The target is archaeal elongation factor 1-beta: MGEVVASLKLLPAEADTDLEALKKKLAETLPSEVRIYKFEEEPIAFGLKALIAHLVLPEDQTGKMEEVEEAVKKVEGVGEVEVLMVRRF

The starting binder is a nanobody (VHH): QLQLVESGGGLVQAGGSLRLSCTASGSPNLWGWFRQGPGKEREFVAVILLRVGRIYYVDSVKGRFTISRDNAKNTLYLQMNSLKSEDTAVYYCAATRYPDPYYEYWGKGTRVTVSS

Folding the sequences together gives this model.
Amino acid sequence: MGEVVASLKLLPAEADTDLEALKKKLAETLPSEVRIYKFEEEPIAFGLKALIAHLVLPEDQTGKMEEVEEAVKKVEGVGEVEVLMVRRF
Amino acid sequence: QLQLVESGGGLVQAGGSLRLSCTASGSPNLWGWFRQGPGKEREFVAVILLRVGRIYYVDSVKGRFTISRDNAKNTLYLQMNSLKSEDTAVYYCAATRYPDPYYEYWGKGTRVTVSS
Repeated sequence: MGEVVASLKLLPAEADTDLEALKKKLAETLPSEVRIYKFEEEPIAFGLKALIAHLVLPEDQTGKMEEVEEAVKKVEGVGEVEVLMVRRF
Repeated sequence: QLQLVESGGGLVQAGGSLRLSCTASGSPNLWGWFRQGPGKEREFVAVILLRVGRIYYVDSVKGRFTISRDNAKNTLYLQMNSLKSEDTAVYYCAATRYPDPYYEYWGKGTRVTVSS
């Protein structure tokens, strides 16, 4: 079936946010139909890093991307969420 | 290519307040304050990510220090309230510029001394 990969850039809530703990919390919190394909860490400046999450979700569900984005925003340790890319898998 | 000039440092009694200023010669992308106390490594104090407006503070200053800016004067402020002796440090303004967030610009620093 059709799936999409959504790449989200997450700014930490705090300067000292533990990115490994954040990865774990994301894995525990996302809806069951959403899989985490890959994480990347992106340096911002001054030792601060963003977390990039690459998620796989079903293509054919209206509103799913918005639901996932809102779920990610509510995870403890996430400050800001930016959608970098959405592409067919 | 980005110049940062700090001012406002000085001697203040514990519990007092001080406001630091940093004037930039260009348009920072990420802009903030670091400090280095006697015999210590330089540490993060506060930064604003200007594109999104996100502000970060180190835990030890939360609720006491406030970052703000005046766009007309291209100036970043650090309002420091309820000062403690451990806040004694040289305070540095620091910034990055689009498109090279890898290159960090630093001011010369302004000294803050908090006496008991």

The site spans several target strands and neighboring loops. Target F46, in a loop, lies among binder L30, F34, A94, T96, E104 and W106. Binder L49 rests against target L11, and binder Y56 lies along target residues 12–15, hydrogen bonding to the backbone of P12. Binder R51, R54 and K62 form salt bridges with target E82, E80 and E14, respectively.

All structures and outcomes here are computed predictions, with no experimental measurement behind them. Each trial mutates the best binder so far, called the reference, and is compared with it. Numbering runs sequentially along each chain and follows no antibody scheme.

## Trial 1: T96V/Y103E

T96V/Y103E, in CDR3, is favored by the calculation and becomes the reference. Valine replaces the threonine hydroxyl with a methyl, keeping contact with target F46 and adding A45. Binder L30 also reaches target A45, and binder Y98 gains a hydrogen bond to the backbone of target I44, although binder Y56 stops packing against target A13. Position 103 has no lasting contact in either form, so a better nonpolar fit at 96 is plausible, but neither mutation is tested alone.

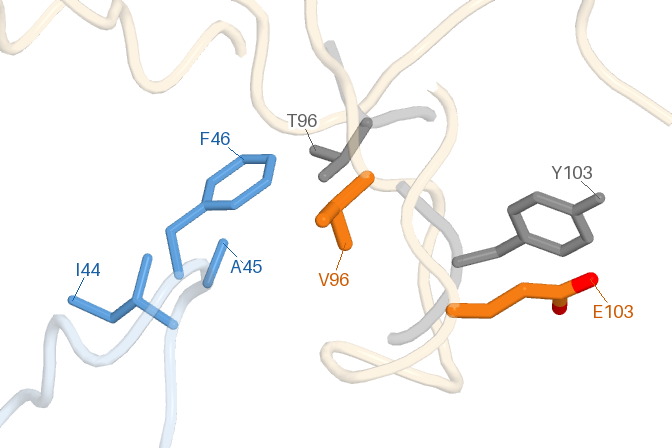
T96V/Y103E near target I44, A45 and F46, with old side chains in gray, new ones in orange and target residues in blue. Here and below, any dashes link polar atoms that lie close in one sampled model; some don't hold up in repeat predictions, and the text doesn't count them.

## Trial 2: L49Y/Y56F

L49Y/Y56F is strongly disfavored. In the reference, binder L49 sits against target L11 and I44, while binder Y56 bonds to the backbone of target P12. The variant cannot be placed reliably, so crowding at 49 and loss of the hydroxyl at 56 are only possible causes.

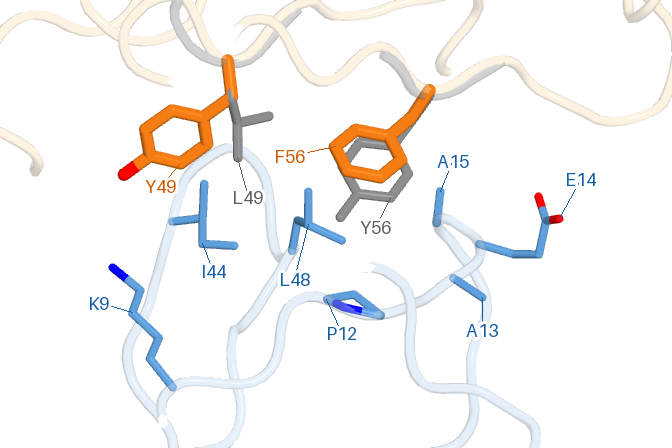
L49Y/Y56F overlaid on the reference pose, with target residues including P12, I44 and L48.

## Trial 3: A94R

A94R is predicted to destabilize the complex greatly. The small alanine side chain touches target F46, and with arginine no dependable binding geometry emerges. A long, charged residue probably suits the space beside this ring poorly.

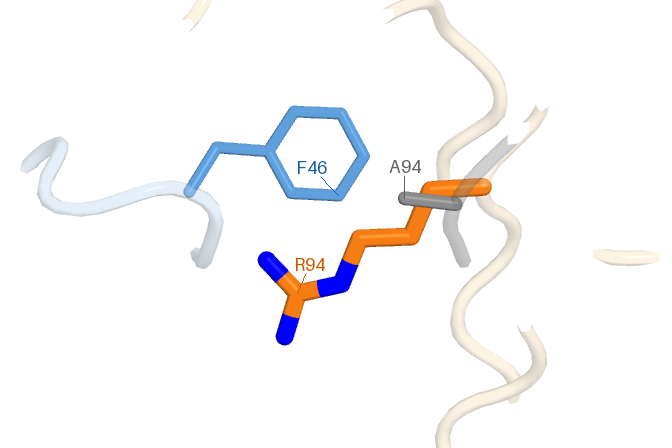
A94R beside target F46.

## Trial 4: V52M/A95W/P101F

With V52M/A95W/P101F, the predicted complex is much less stable. Binder V52 and A95 only graze target L11 and F46, respectively, while binder P101 rests on target P43. All three replacements add bulk, which may be hard to accommodate, but the variant's placement is too uncertain to show where.

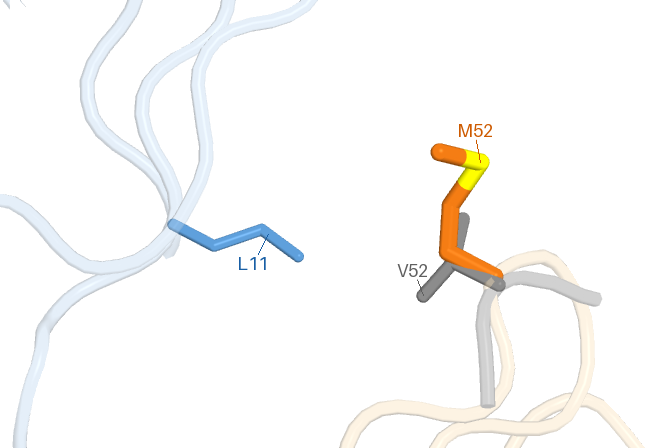
V52M superimposed on the reference pose, next to target L11.

## Trial 5: P28V

P28V leaves predicted stability essentially unchanged, and the reference keeps its proline. Neither residue makes a persistent target contact at this CDR1 position, which fits the neutral result.

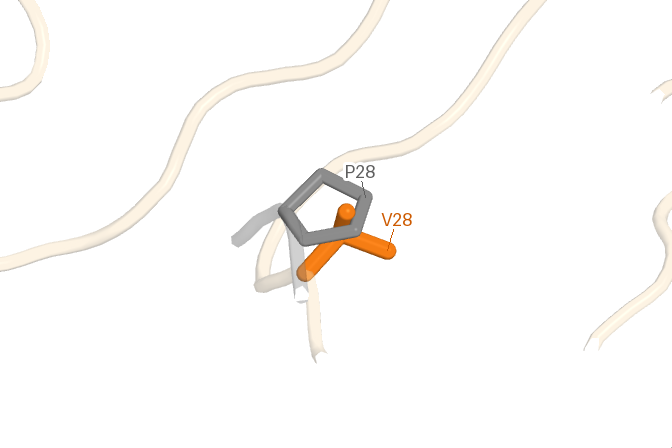
P28V, with no target residue near enough to draw.

## Trial 6: A94Y/A95F/E104L

A94Y/A95F/E104L is heavily disfavored by the calculation. Binder A94 and E104 both contact target F46, and binder A95 brushes it. No trustworthy pose results. Two new aromatic rings may overfill this region, even though their hydrophobic character matches phenylalanine.

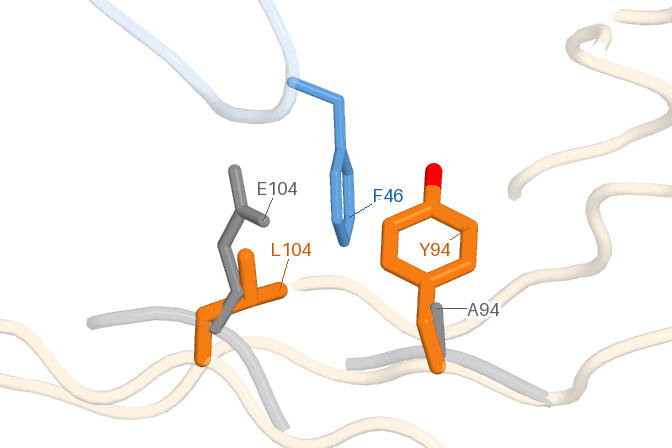
A94Y/E104L laid onto the reference pose around target F46.

## Trial 7: R51K/A95M

R51K/A95M is predicted to destabilize the complex. Lysine preserves the salt bridge to target E82, and methionine, like alanine, hardly reaches target F46. Elsewhere, binder R54 gains packing against target A13, but binder Y98 loses its bond to target I44. The cost may therefore be indirect, through a shift in CDR3.

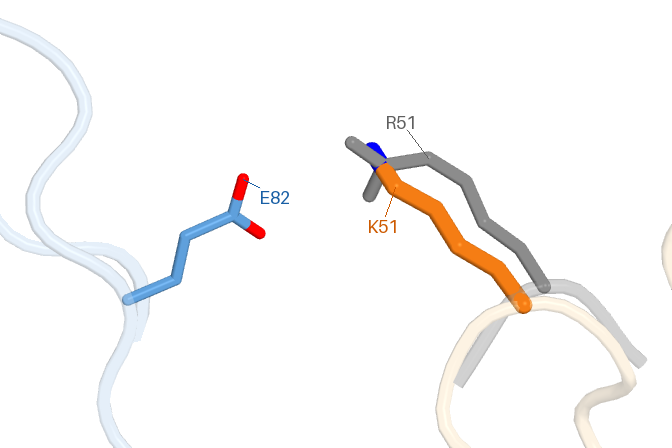
R51K with target E82.

## Trial 8: Y56Q/Y98L

For Y56Q/Y98L, the calculation predicts a large loss of stability. The binder's Y56 and Y98 bond to the target backbone at P12 and I44, respectively, and the first also lies against target P12, E14, A15 and L48. The variant has no well-defined pose, plausibly because glutamine lacks the broad ring and leucine has no side-chain group for hydrogen bonding.

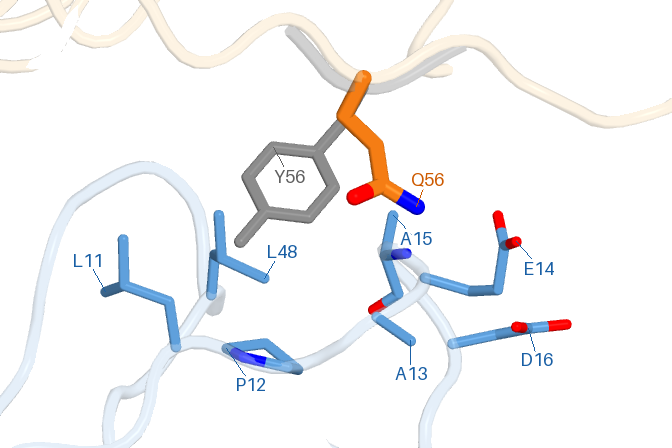
Y56Q placed on the reference pose, beside target L11 through D16 and L48.

## Trial 9: L30V/D100N/Y102E

L30V/D100N/Y102E is strongly favored, and all three mutations enter the reference. The shorter valine at 30 retains contact with target A45 and F46. Position 100 has no steady partner before or after, and glutamate at 102 gives up most of tyrosine's contact with target P43. These contacts do not explain so large a gain, and this trial cannot separate the three contributions.

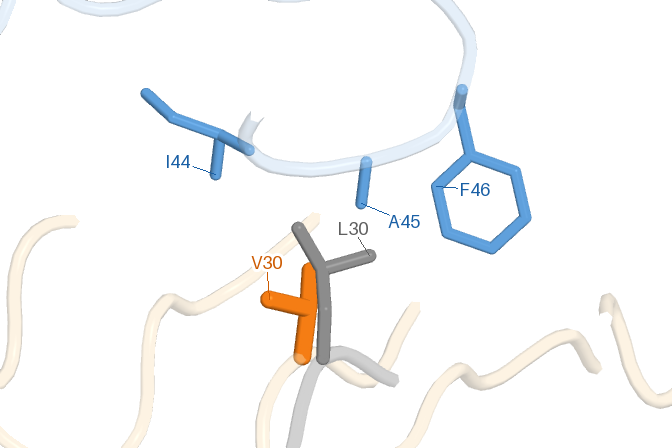
L30V near target I44, A45 and F46.

## Trial 10: R54Y/A95K

R54Y/A95K sharply destabilizes the modelled complex. Tyrosine keeps a hydrogen bond to the backbone of target A13 and adds packing against target L11 and A13, but gives up arginine's bond to target G79 and salt bridge to target E80. Lysine at 95 remains marginal to target F46, while binder Y98 loses its backbone bond. The extra packing apparently cannot repay the polar losses.

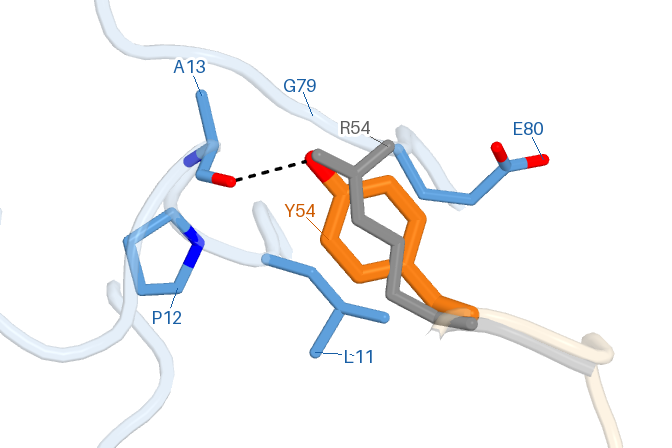
R54Y among target L11, P12, A13, G79 and E80.

## Trial 11: V30I/A94D/P101I

V30I/A94D/P101I is disfavored by a wide margin. Binder V30 and A94 both touch target F46 in the reference, whereas binder P101 only skims target P43 and I44. Placing a carboxylate against the phenyl ring is a likely liability, though three mutations and an unresolved pose leave the cause open.

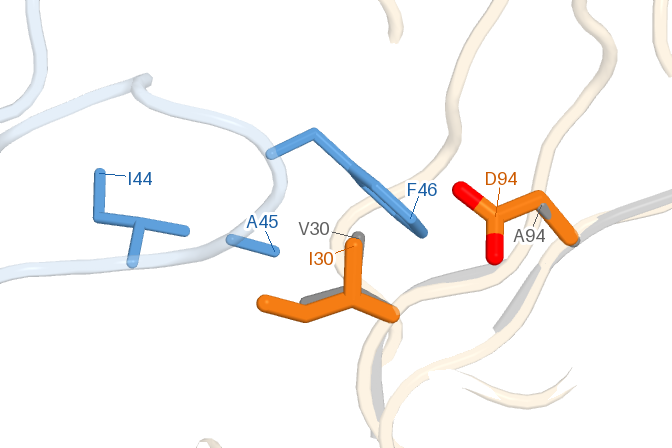
V30I/A94D overlaid on the reference pose, with target I44, A45 and F46.

## Trial 12: R51K/A94R/Y98S

R51K/A94R/Y98S is disfavored by the calculation. This time lysine at 51 loses the salt bridge to target E82, and serine at 98 makes no bond to target I44. Arginine at 94 does contact target F46, so it can be accommodated, but the surroundings change: binder F44 joins that ring, binder E104 leaves it, and binder L49 loses target L11. Easing a like-charge approach between binder D59 and target E14 seems insufficient compensation.

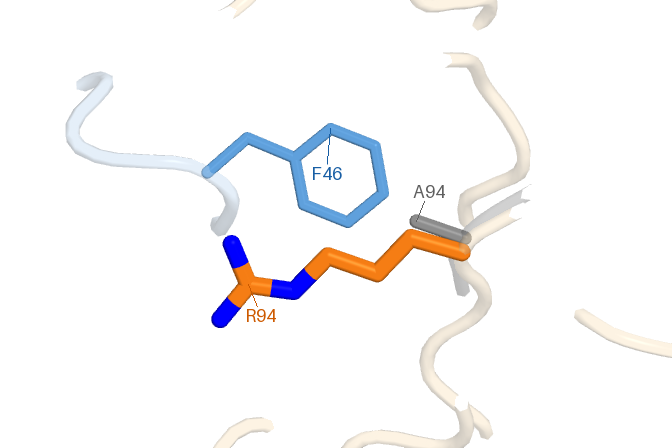
A94R and target F46.

## Trial 13: L49V

L49V is about neutral in the calculation and is not carried forward. Leucine touches target L11 and I44, while the shorter valine reaches only the former. The contact with target I44 from this position therefore appears dispensable.

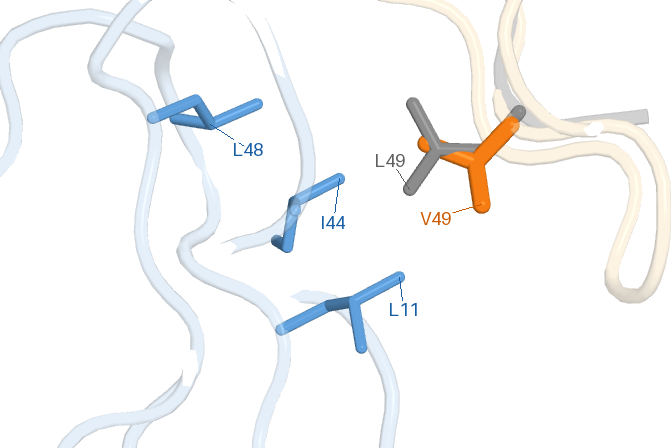
L49V near target L11, I44 and L48.

## Trial 14: Y98P/E104Y

Y98P/E104Y is expected to destabilize the complex substantially. Tyrosine at 104 maintains packing against target F46 and adds a hydrogen bond to its backbone, but proline at 98 loses the bond to target I44. That loss, or proline's constraint on the loop, may outweigh the new interaction.

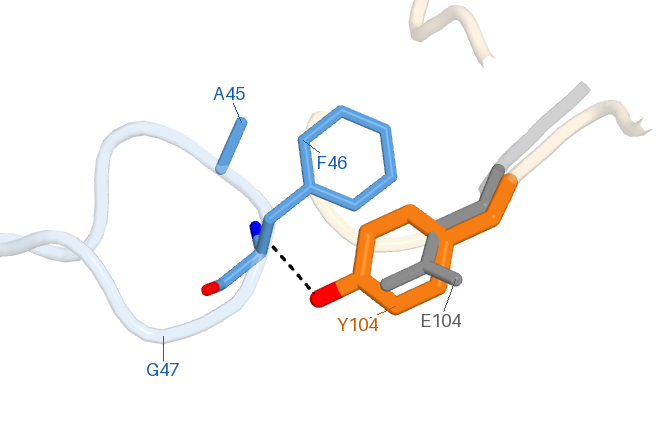
E104Y beside target A45, F46 and G47.

## Trial 15: E102F

E102F is predicted to stabilize the complex and joins the reference. Glutamate scarcely meets target P43, whereas phenylalanine packs against it, and binder P101 now does too. Aromatic faces pair well with proline rings, a likely reason for the benefit of this single mutation.

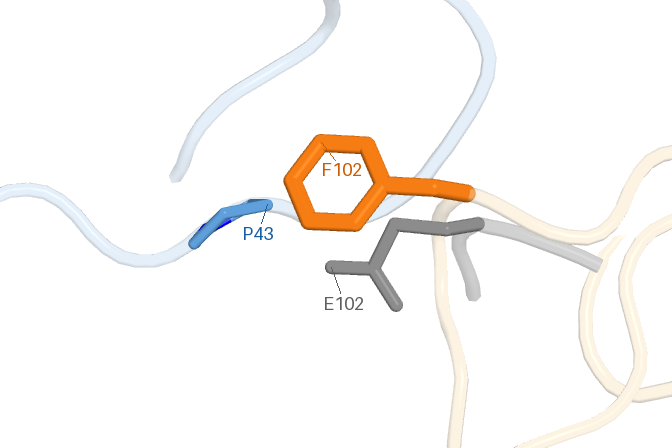
E102F next to target P43.

## Trial 16: R54H/Y98V

R54H/Y98V lowers predicted stability. Histidine hydrogen bonds to target A13 and E80, but lacks arginine's salt bridge and its bond to target G79. Valine at 98 loses the bond to target I44, and binder P101 slips off target P43. Binder D59 moves away from the like charge of target E14, apparently too small a relief to offset these losses.

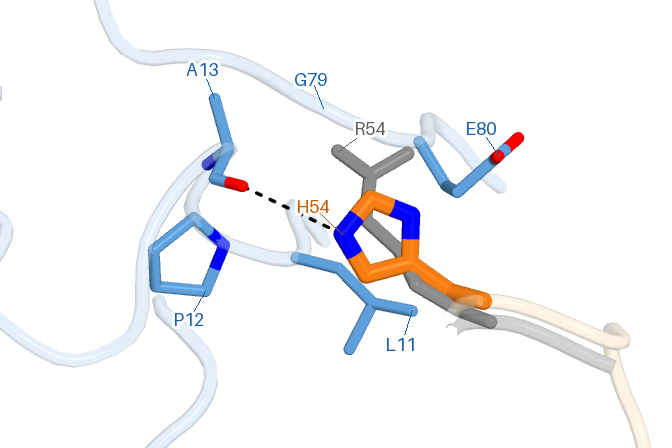
R54H with target L11, P12, A13, G79 and E80.

## Trial 17: V30L

V30L, which restores the starting residue, is strongly disfavored. Leucine contacts target I44 and A45, where valine contacts target A45 and F46. Binder R54, Y98 and P101 also lose, respectively, packing against target E80, the bond to target I44 and packing against target P43. One extra carbon seems to disturb much of the interface, suggesting that valine contributes to the gain in trial 9.

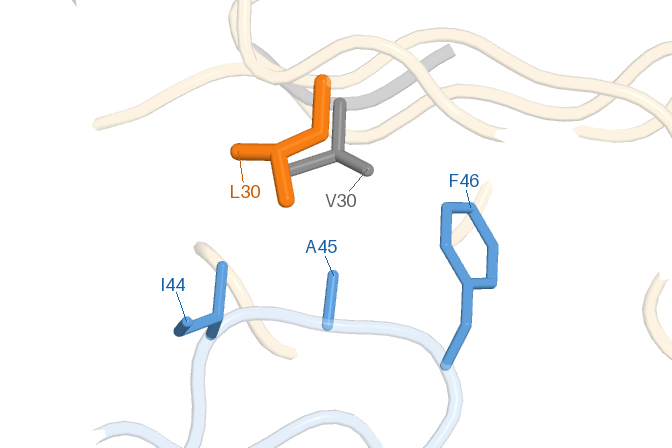
V30L beside target I44, A45 and F46.

## Trial 18: Y98P/N100S

Y98P/N100S is disfavored in the model. Proline again removes the hydrogen bond to target I44, while neither asparagine nor serine at 100 engages the target consistently. Position 98 is the likelier cause, although either mutation could alter the loop's shape.

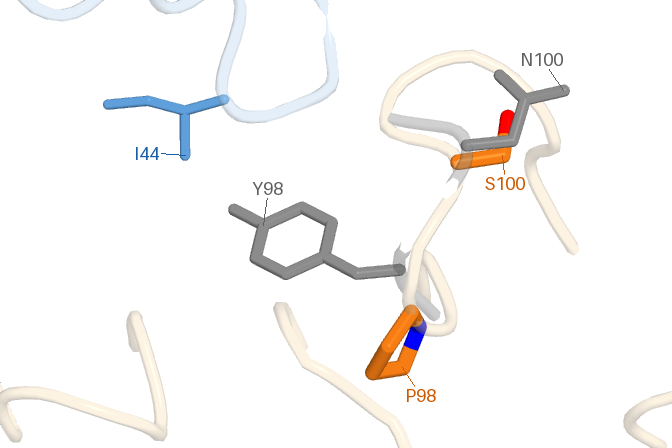
Y98P/N100S with target I44.

## Trial 19: R54F/P101V

R54F/P101V brings a large predicted destabilization. Phenylalanine lies against target L11, G79 and E80 but supplies none of arginine's hydrogen bonds or charge pairing. Valine at 101 loses target P43, and binder Y98 no longer bonds to target I44. As in trial 10, an aromatic ring appears a poor substitute at 54, though it is never tested alone.

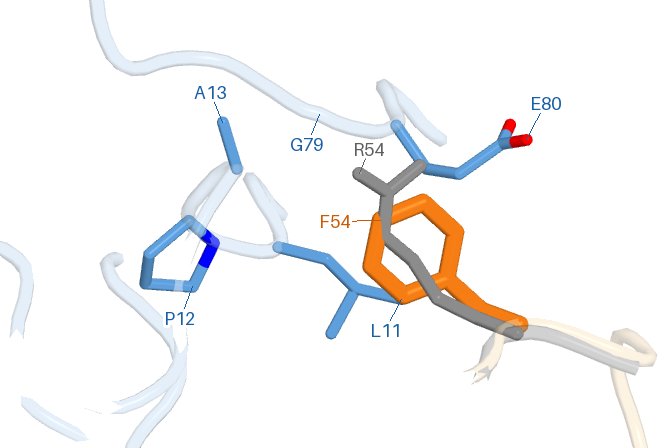
R54F among target L11, P12, A13, G79 and E80.

## The resulting design and what the target wants

The best design is the reference set in trial 15. It carries L30V/T96V/D100N/Y102F/Y103E, is strongly favored over the start, and has a confidently predicted interface.

Its sequence is: QLQLVESGGGLVQAGGSLRLSCTASGSPNVWGWFRQGPGKEREFVAVILLRVGRIYYVDSVKGRFTISRDNAKNTLYLQMNSLKSEDTAVYYCAAVRYPNPFEEYWGKGTRVTVSS

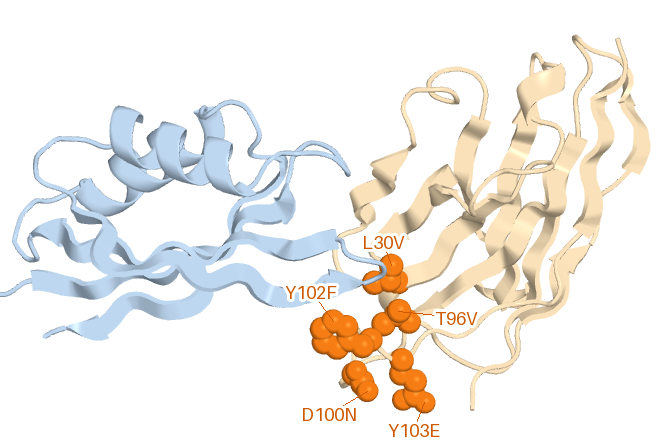
The whole final complex, with the target in pale blue, the binder in pale orange and side chains that differ from the start as orange spheres.

The predictions favor a close, largely nonpolar fit around target A45 and F46. Compact binder residues V30, A94 and V96 provide it, alongside F34, W106 and the side chain of E104. Single mutations support valine over leucine at 30 and alanine over arginine at 94. Against target P43, phenylalanine is preferred to glutamate at binder position 102, with binder P101 packing beside it.

The favored designs also bond to the target's backbone and complement its acidic surface. Binder Y56 and Y98 bond to target P12 and I44, while binder R54 bonds to target A13 and G79 and pairs with target E80. Binder R51 and K62 supply positive charge for target E82 and E14. Support for these roles is less direct, since it comes from modelled contacts and combined mutations, and position 62 is never varied.

The calculations tolerate valine at binder positions 28 and 49. They disfavor every variant tried that adds bulk or charge at 94 or 95, replaces R54, or removes the tyrosine at 56 or 98, even when new contacts appear in exchange.